# Designing a minibinder for the nucleoid-associated protein GX556_15025

Target, the bacterial nucleoid-associated protein GX556_15025: MSKNINKLLKQAQKVQAQVMKAQEEMQKKEFEGTSGGGMVKVMLNGANELVSIKINPEVVDRDEIEMLEDLIIAAHSNAQEKIKETSDSTMGSITSGLNIPGL

Starting binder: SSSRSSSRGDGARAIIRVLEEQIELFREALRDLRRQGSDGDSRALMRAIEKQIENNRRLIRRLRQ

The predicted pose of the binder on its target:
Amino acid sequence: MSKNINKLLKQAQKVQAQVMKAQEEMQKKEFEGTSGGGMVKVMLNGANELVSIKINPEVVDRDEIEMLEDLIIAAHSNAQEKIKETSDSTMGSITSGLNIPGL
Amino acid sequence: SSSRSSSRGDGARAIIRVLEEQIELFREALRDLRRQGSDGDSRALMRAIEKQIENNRRLIRRLRQ
Repeated sequence: MSKNINKLLKQAQKVQAQVMKAQEEMQKKEFEGTSGGGMVKVMLNGANELVSIKINPEVVDRDEIEMLEDLIIAAHSNAQEKIKETSDSTMGSITSGLNIPGL
Repeated sequence: SSSRSSSRGDGARAIIRVLEEQIELFREALRDLRRQGSDGDSRALMRAIEKQIENNRRLIRRLRQ
């Protein structure tokens, strides 16, 4: 009885440690998002912090500032999609190596 | 099979399911320990289980963000 419970606790602590380590490693990675055919580039880290924005001057038009704002938002969203994809792949790798107790 | 869903969120959802299943198993363990009565060793084990349930819930919240 108690032997099985201690085994479950150790397994839960292992899962917790693996997820936290994966999140720490994600924070060190950078992800580039683009929009406007590459005219706007946004770099995020894995913690969703903005690292840089690069804007091709050809897309800058004082009479169409709203378009530039939309392109920045789209590039940011594109980078976030890449963060989600990498995070999901990493989490999937953690579960594929686990023996799920009780099932 | 995973062929019914091509969702990209499968990895995070799989971890959440594992954490939730662990919580349910720990809840069953707590109920069993409470029925057996308490002594010092059982109380320490119950506290460790309760702490792990809370850790799992906290991690689930982070993964859902």

All structures and effects on binding here are computed predictions, and none has been measured.

## The opening loop and the two binder helices

Q: Binder R8, in the opening loop, grazes target D88, and binder L19, in helix 1, grazes target V15. What happens to binding in the R8L/L19A variant?

A: It likely stays put. Neither new residue keeps a steady contact, which suggests that the old side chains contribute little. The starting binder remains the best design so far.

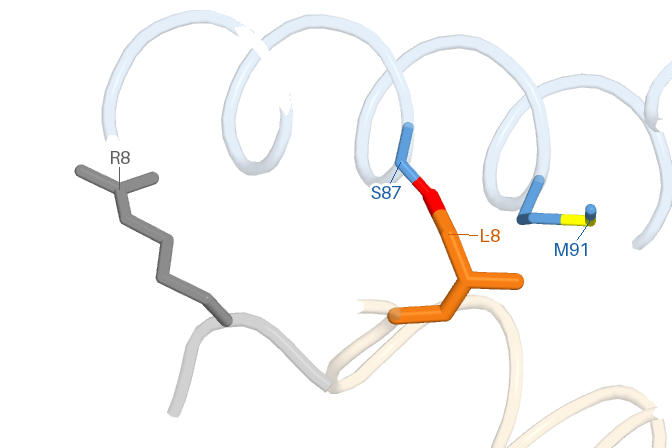
R8L near target S87 and M91, with the old binder overlaid on the new pose; in all close-ups the old side chain is gray, the new one orange and target residues blue. These views use one predicted model apiece and draw its polar contacts as dashes; the text counts only contacts that most of the models share.

Q: Binder F26 packs against target L8, L9 and A12, while binder L45, in helix 2, rests on target I5. What does F26R/L45M do to affinity?

A: It is predicted to lower it sharply, and the pair is dropped. The binder can no longer be placed reliably on the target. Forcing a charged arginine onto a hydrophobic patch is the likelier cause, though the methionine may share the blame.

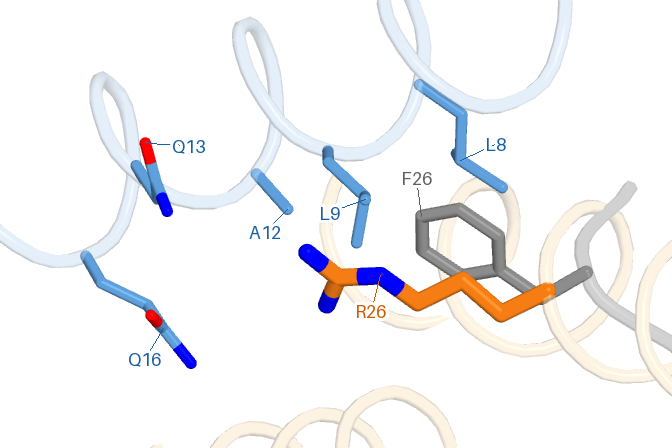
F26R beside target L8, L9, A12, Q13 and Q16.

Q: Binder I49 touches target I5 and L9. Binder Q52 lies against target L9 and A12 and hydrogen-bonds to Q16. Following I49M/Q52V, how does the binder compare with the best design so far?

A: It is expected to bind comparably and is not kept. M49 retains target I5, and V52 retains L9 and a hydrogen bond to Q16, now involving backbone. Binder residues 10 to 12 gain backbone hydrogen bonds to target D88, while binder R62 loses its bond to target Q23. Gains and losses may cancel.

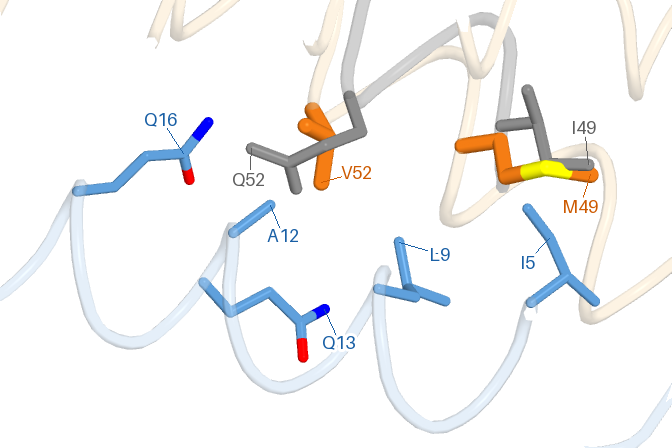
I49M/Q52V with target I5, L9, A12, Q13 and Q16.

## Around target D88 and Q16

Q: Binder R8 and D10 both only brush target D88. What happens to binding in the R8Q/D10L variant?

A: It probably holds level, so nothing carries forward. Q8 has no lasting contact. Binder L10 and G11 form backbone hydrogen bonds to target D88, while binder E21 leaves target L103. An aspartate can accept such bonds from the exposed amides at the start of a helix, largely regardless of their side chains.

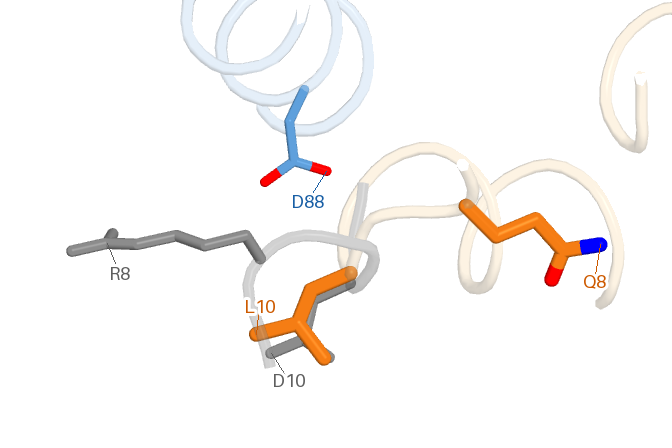
R8Q/D10L near target D88, with the old binder overlaid on the new pose.

Q: Binder A12 lightly touches target D88 and M91, and binder N55 packs against target Q16. What does A12T/N55D do to affinity?

A: It raises the predicted affinity, making this the best design so far and the base for what follows. T12 makes a backbone hydrogen bond to target D88, and D55 adds a hydrogen bond to its packing on target Q16. Binder Q52 also reaches target Q13, while binder E21 leaves target L103. Threonine's hydroxyl suits an acidic neighbor, and aspartate can accept a bond from glutamine's amide, so either change could be responsible.

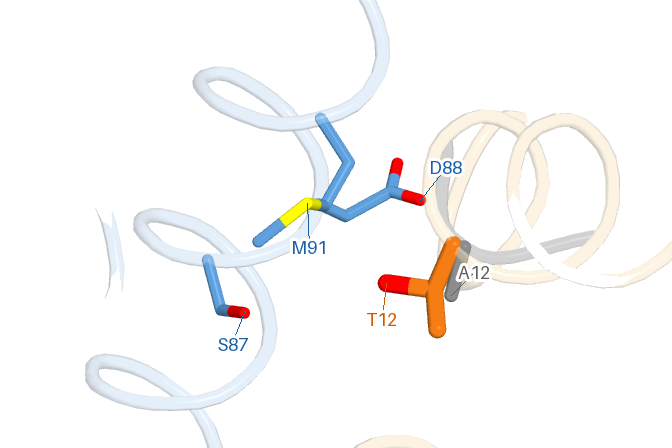
A12T beside target S87, D88 and M91.

## The edges of the interface

Q: Binder R17 skims target L103, and binder D32 skims target M1. Following R17H/D32G, how does the binder compare?

A: It is modelled to bind about as well and is set aside. Neither replacement holds a contact, and both positions seem peripheral. Binder G9 also loses its bond to target D88, and binder Q52 leaves target Q13, at no evident cost.

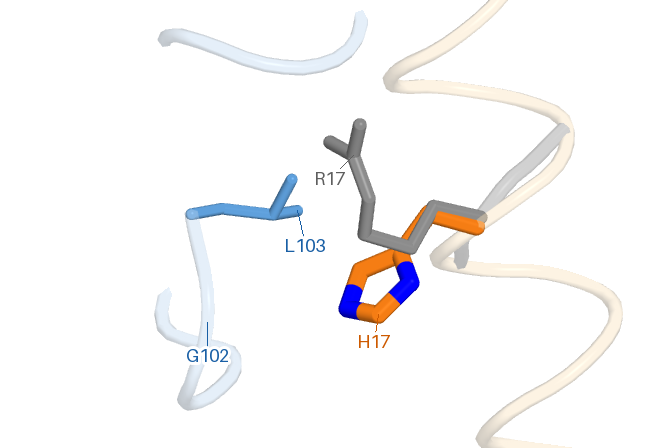
R17H near target G102 and L103.

Q: The backbone of binder G9 hydrogen-bonds to target D88, and binder A29 sits against target I5. What happens to binding in the G9F/A29Q variant?

A: It likely stays where it is, and the pair is not adopted. F9 finds no stable partner, while Q29 still packs on target I5. Neighboring binder residues also bond to target D88, which may make the bond from position 9 expendable.

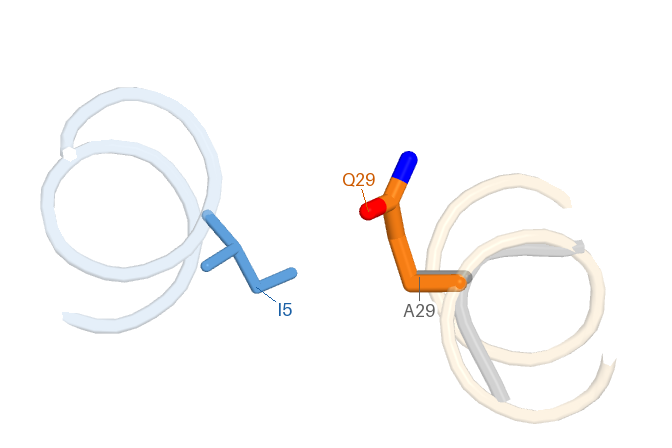
A29Q against target I5.

Q: Binder R8 has only a glancing contact with target D88, to which binder G11 makes a backbone hydrogen bond. What does R8V/G11S do to affinity?

A: Nothing meaningful is predicted, so the best design so far stands. V8 has no steady contact. S11 keeps the bond and adds packing on target D88 and M91, but the contacts of binder G9 with target D88 and binder Q52 with target Q13 disappear. A small side chain apparently fits at position 11 without a net gain.

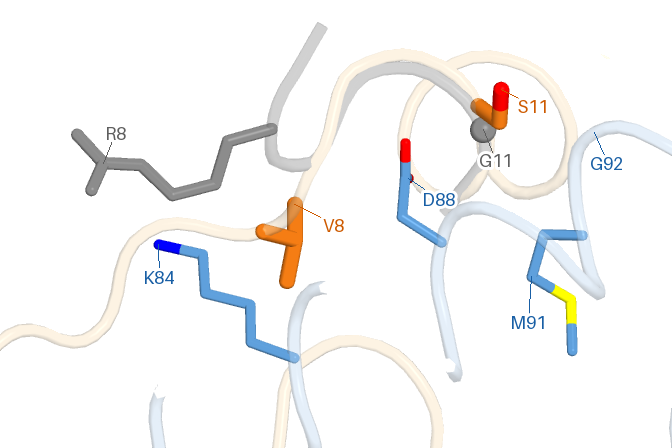
R8V/G11S with target K84, D88, M91 and G92.

Q: Binder D32 grazes target M1, and binder Q36 has no regular partner. Following D32N/Q36L, how does the binder compare?

A: Its computed binding is similar, and neither change is retained. N32 still grazes target M1, L36 stays out of contact, and binder Q52 slips off target Q13. A hydrophobic side chain presumably offers little where it has no target surface to cover.

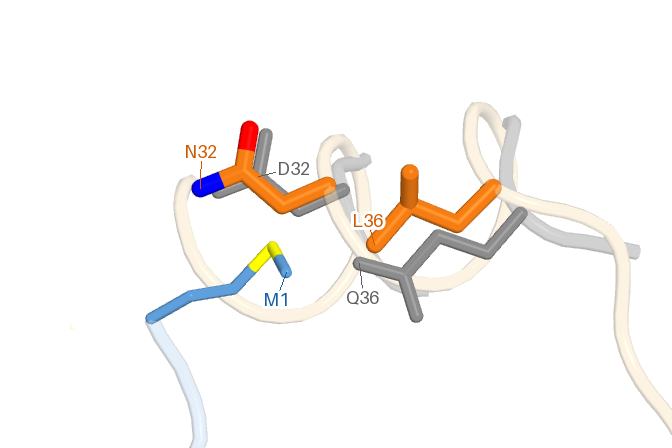
D32N/Q36L near target M1.

Q: Binder L25 packs against target L8, while binder D32 lies just within reach of target M1. What happens to binding in the L25K/D32N variant?

A: It likely stays put, and the pair is left behind. K25 still packs on target L8, and N32 makes no steady contact. Lysine's hydrocarbon stem can plausibly stand in for leucine while its charge faces water.

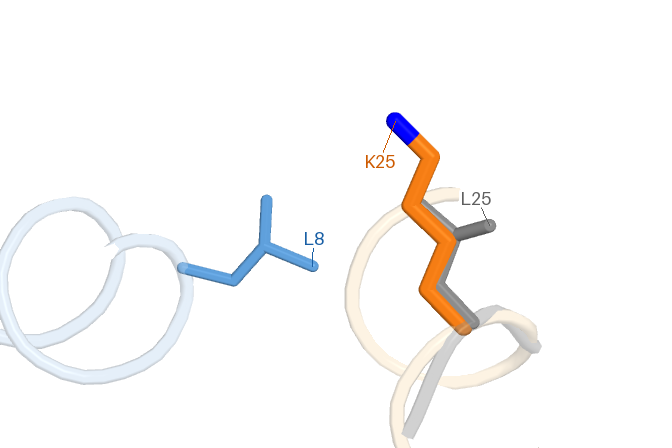
L25K against target L8.

Q: Binder D10 bonds to target D88 through its backbone, and binder R17 brushes target L103. What does D10E/R17K do to affinity?

A: Predicted affinity holds steady, so this variant is passed over. E10 keeps the backbone bond, and K17 drifts out of contact. Both changes preserve charge, and neither side chain appears to matter much to the target.

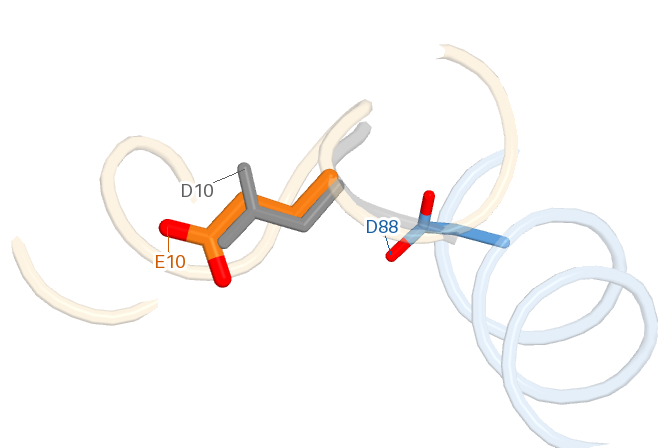
D10E beside target D88.

## The packing face of binder helix 1

Q: Binder A14 packs against target T95, and binder L19 just reaches target V15. Following A14R/L19Q, how does the binder compare?

A: It is predicted to bind worse and is discarded. R14 still touches target T95. Binder Q19 and N56 now hydrogen-bond to target Q16, but binder D55 stops packing there and binder Q52 leaves target Q13. The glutamine may disturb the arrangement around target Q16, or the arginine may crowd a site suited to alanine. Either way, new hydrogen bonds do not guarantee a gain.

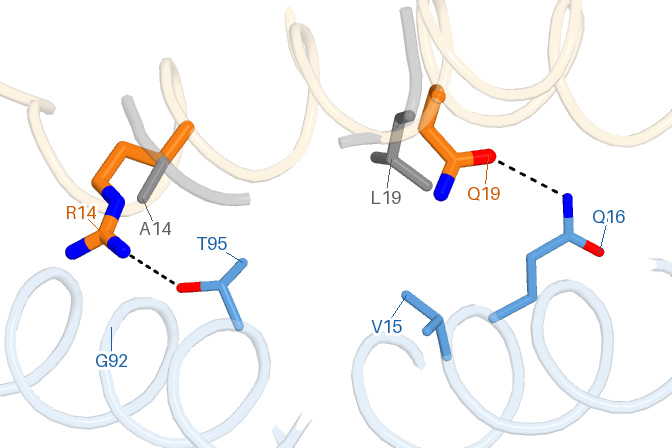
A14R/L19Q with target V15, Q16, G92 and T95.

Q: Binder G9 makes a backbone hydrogen bond to target D88, and binder V18 packs against target I100. What happens to binding in the G9Y/V18T variant?

A: It is expected to stay level, and the variant goes no further. Y9 trades the bond for packing on target G92. The more polar T18 leaves target I100 and only grazes L98, while binder L63 loses target M91. The ring's new contact may offset these losses.

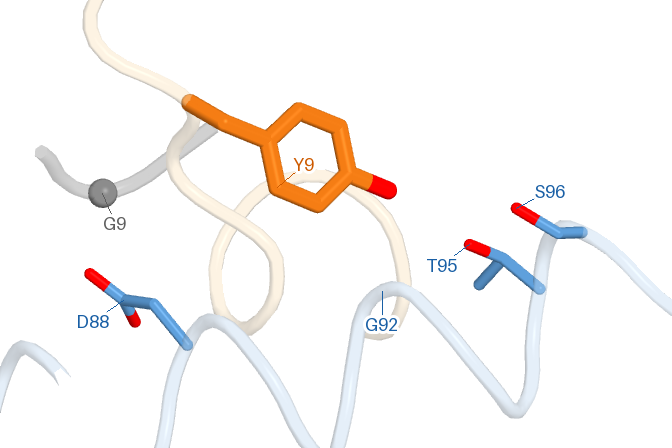
G9Y near target D88, G92, T95 and S96, with the old binder overlaid on the new pose.

Q: Binder S7 brushes target D88, and binder L25 rests on target L8. What does S7T/L25I do to affinity?

A: It has no meaningful predicted effect and is not kept. T7 brushes target D88 as before, while I25 switches to target L103. Exchanging one leucine partner for another looks like an even trade.

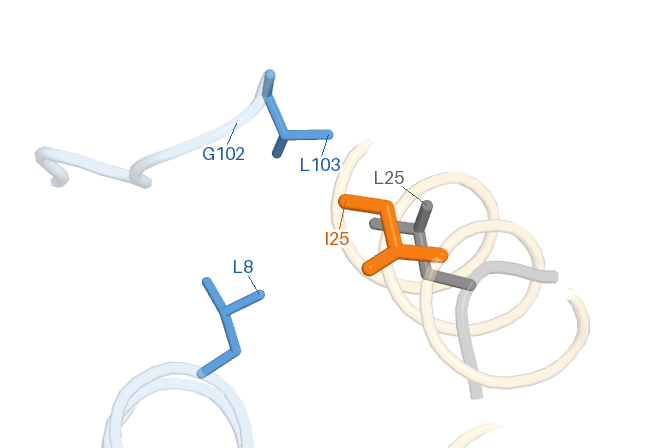
L25I with target L8, G102 and L103.

Q: Binder L25 and A29 pack against target L8 and I5, respectively. Following L25V/A29K, how does the binder compare?

A: It should bind comparably in the model, leaving the best design so far unchanged. The shorter V25 only skims target L8 and G102, and K29 keeps target I5. Both positions probably lie on the rim of the hydrophobic patch, where size and charge matter less.

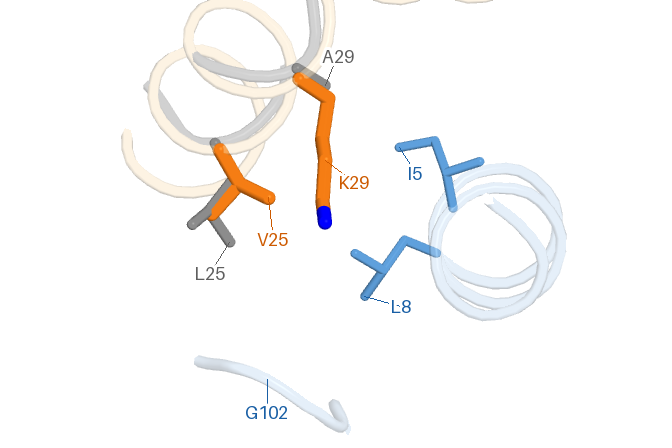
L25V/A29K with target I5, L8 and G102.

Q: In the best design so far, binder F26 spans target I5, L8, L9 and A12, and binder A29 touches target I5. What happens to binding in the F26V/A29S variant?

A: It likely stays put, and the pair is not adopted. V26 and S29 each pack only on target I5. Binder V18 gains target V15, and binder Q52 loses target Q13. The contacts do not fully explain why losing the ring costs so little, but nonpolar character may matter more than bulk at position 26.

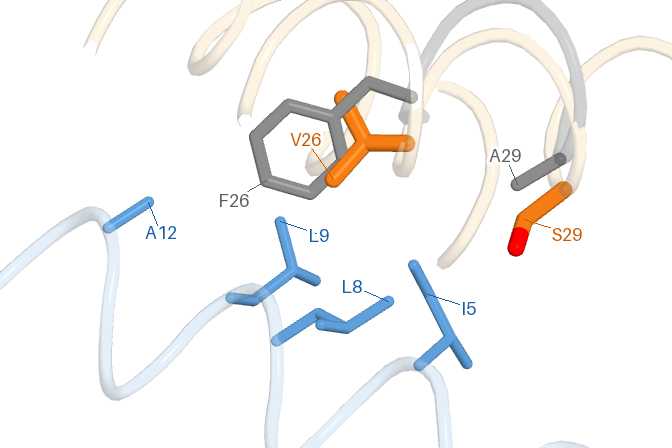
F26V/A29S with target I5, L8, L9 and A12.

Q: Binder Q22 lies against target A12, and binder I49 against target I5. What does Q22E/I49V do to affinity?

A: Computed affinity holds steady, so neither change carries forward. E22 keeps target A12, probably because glutamate has nearly the shape of glutamine. V49 shifts to target L9 while binder L33 picks up I5, so the patch stays covered.

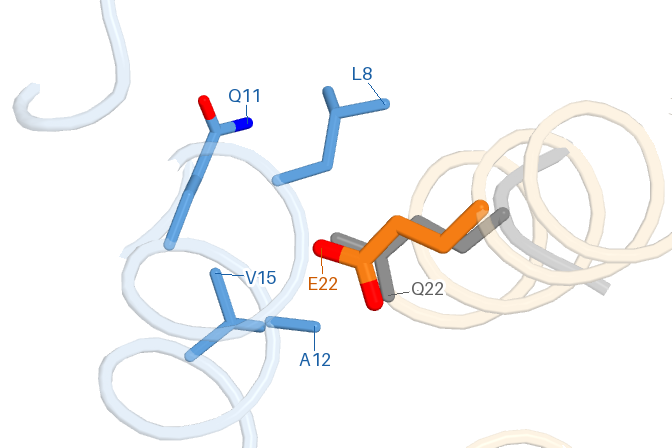
Q22E with target L8, Q11, A12 and V15.

Q: Binder L19 grazes target V15, and binder F26 covers target I5, L8, L9 and A12. Following L19F/F26L, how does the binder compare?

A: It is predicted to bind better, and both changes are kept. F19 packs on target V15 and V19, L26 holds target L8, and binder L33 reaches target I5. Binder G9 loses its bond to target D88, and binder I15 leaves target I94. The ring at 19 plausibly covers hydrophobic surface that leucine hardly reaches, while position 26 stays nonpolar, though neither change is tested alone.

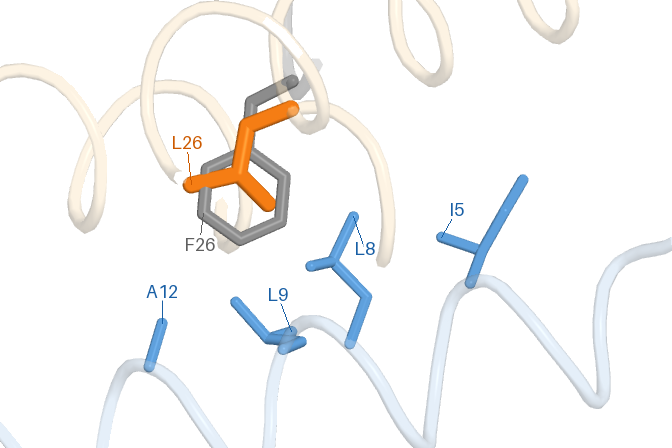
F26L with target I5, L8, L9 and A12.

## The whole interface

The best design overall carries A12T/L19F/F26L/N55D. It is predicted to bind better than the starting binder, with a confidently modelled interface.

Final binder: SSSRSSSRGDGTRAIIRVFEEQIELLREALRDLRRQGSDGDSRALMRAIEKQIEDNRRLIRRLRQ

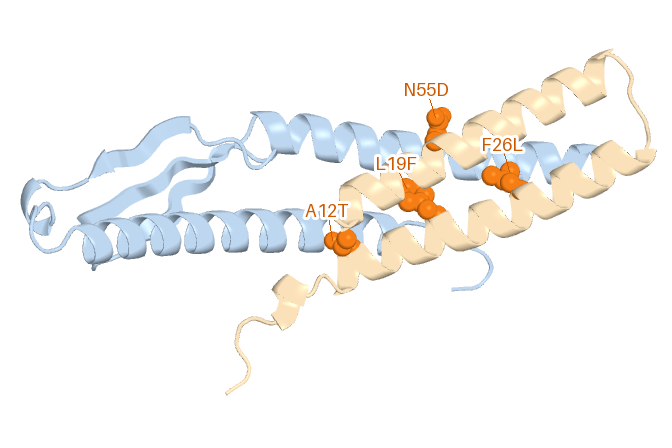
The final complex, with the target pale blue, the binder pale orange and the side chains that differ from the start as orange spheres.

The predictions favor a binder that covers the target's hydrophobic surfaces with nonpolar side chains. Binder L25, L26, A29, L33, L45 and I49 cover target I5 and L8, with room for polar residues at 25 and 29. An aromatic ring at binder position 19 suits target V15 and V19. Binder A14, I15, V18 and L63 together engage target M91, T95 and I100.

The favored polar contacts center on target D88 and Q16. Target D88 takes backbone hydrogen bonds from binder residues 10 to 12, with a further bond from T12. Target Q16 pairs with binder Q52 and D55, whose polar tips suit its amide, and packs against binder L59. Changes at binder positions 7, 8, 17, 32 and 36 bring no predicted benefit.

Above all, the predictions argue against arginine at binder position 26 combined with methionine at 45. They also disfavor arginine at 14 combined with glutamine at 19. Because these changes come in pairs, the safer reading is to keep position 14 small and positions 19, 26 and 45 hydrophobic.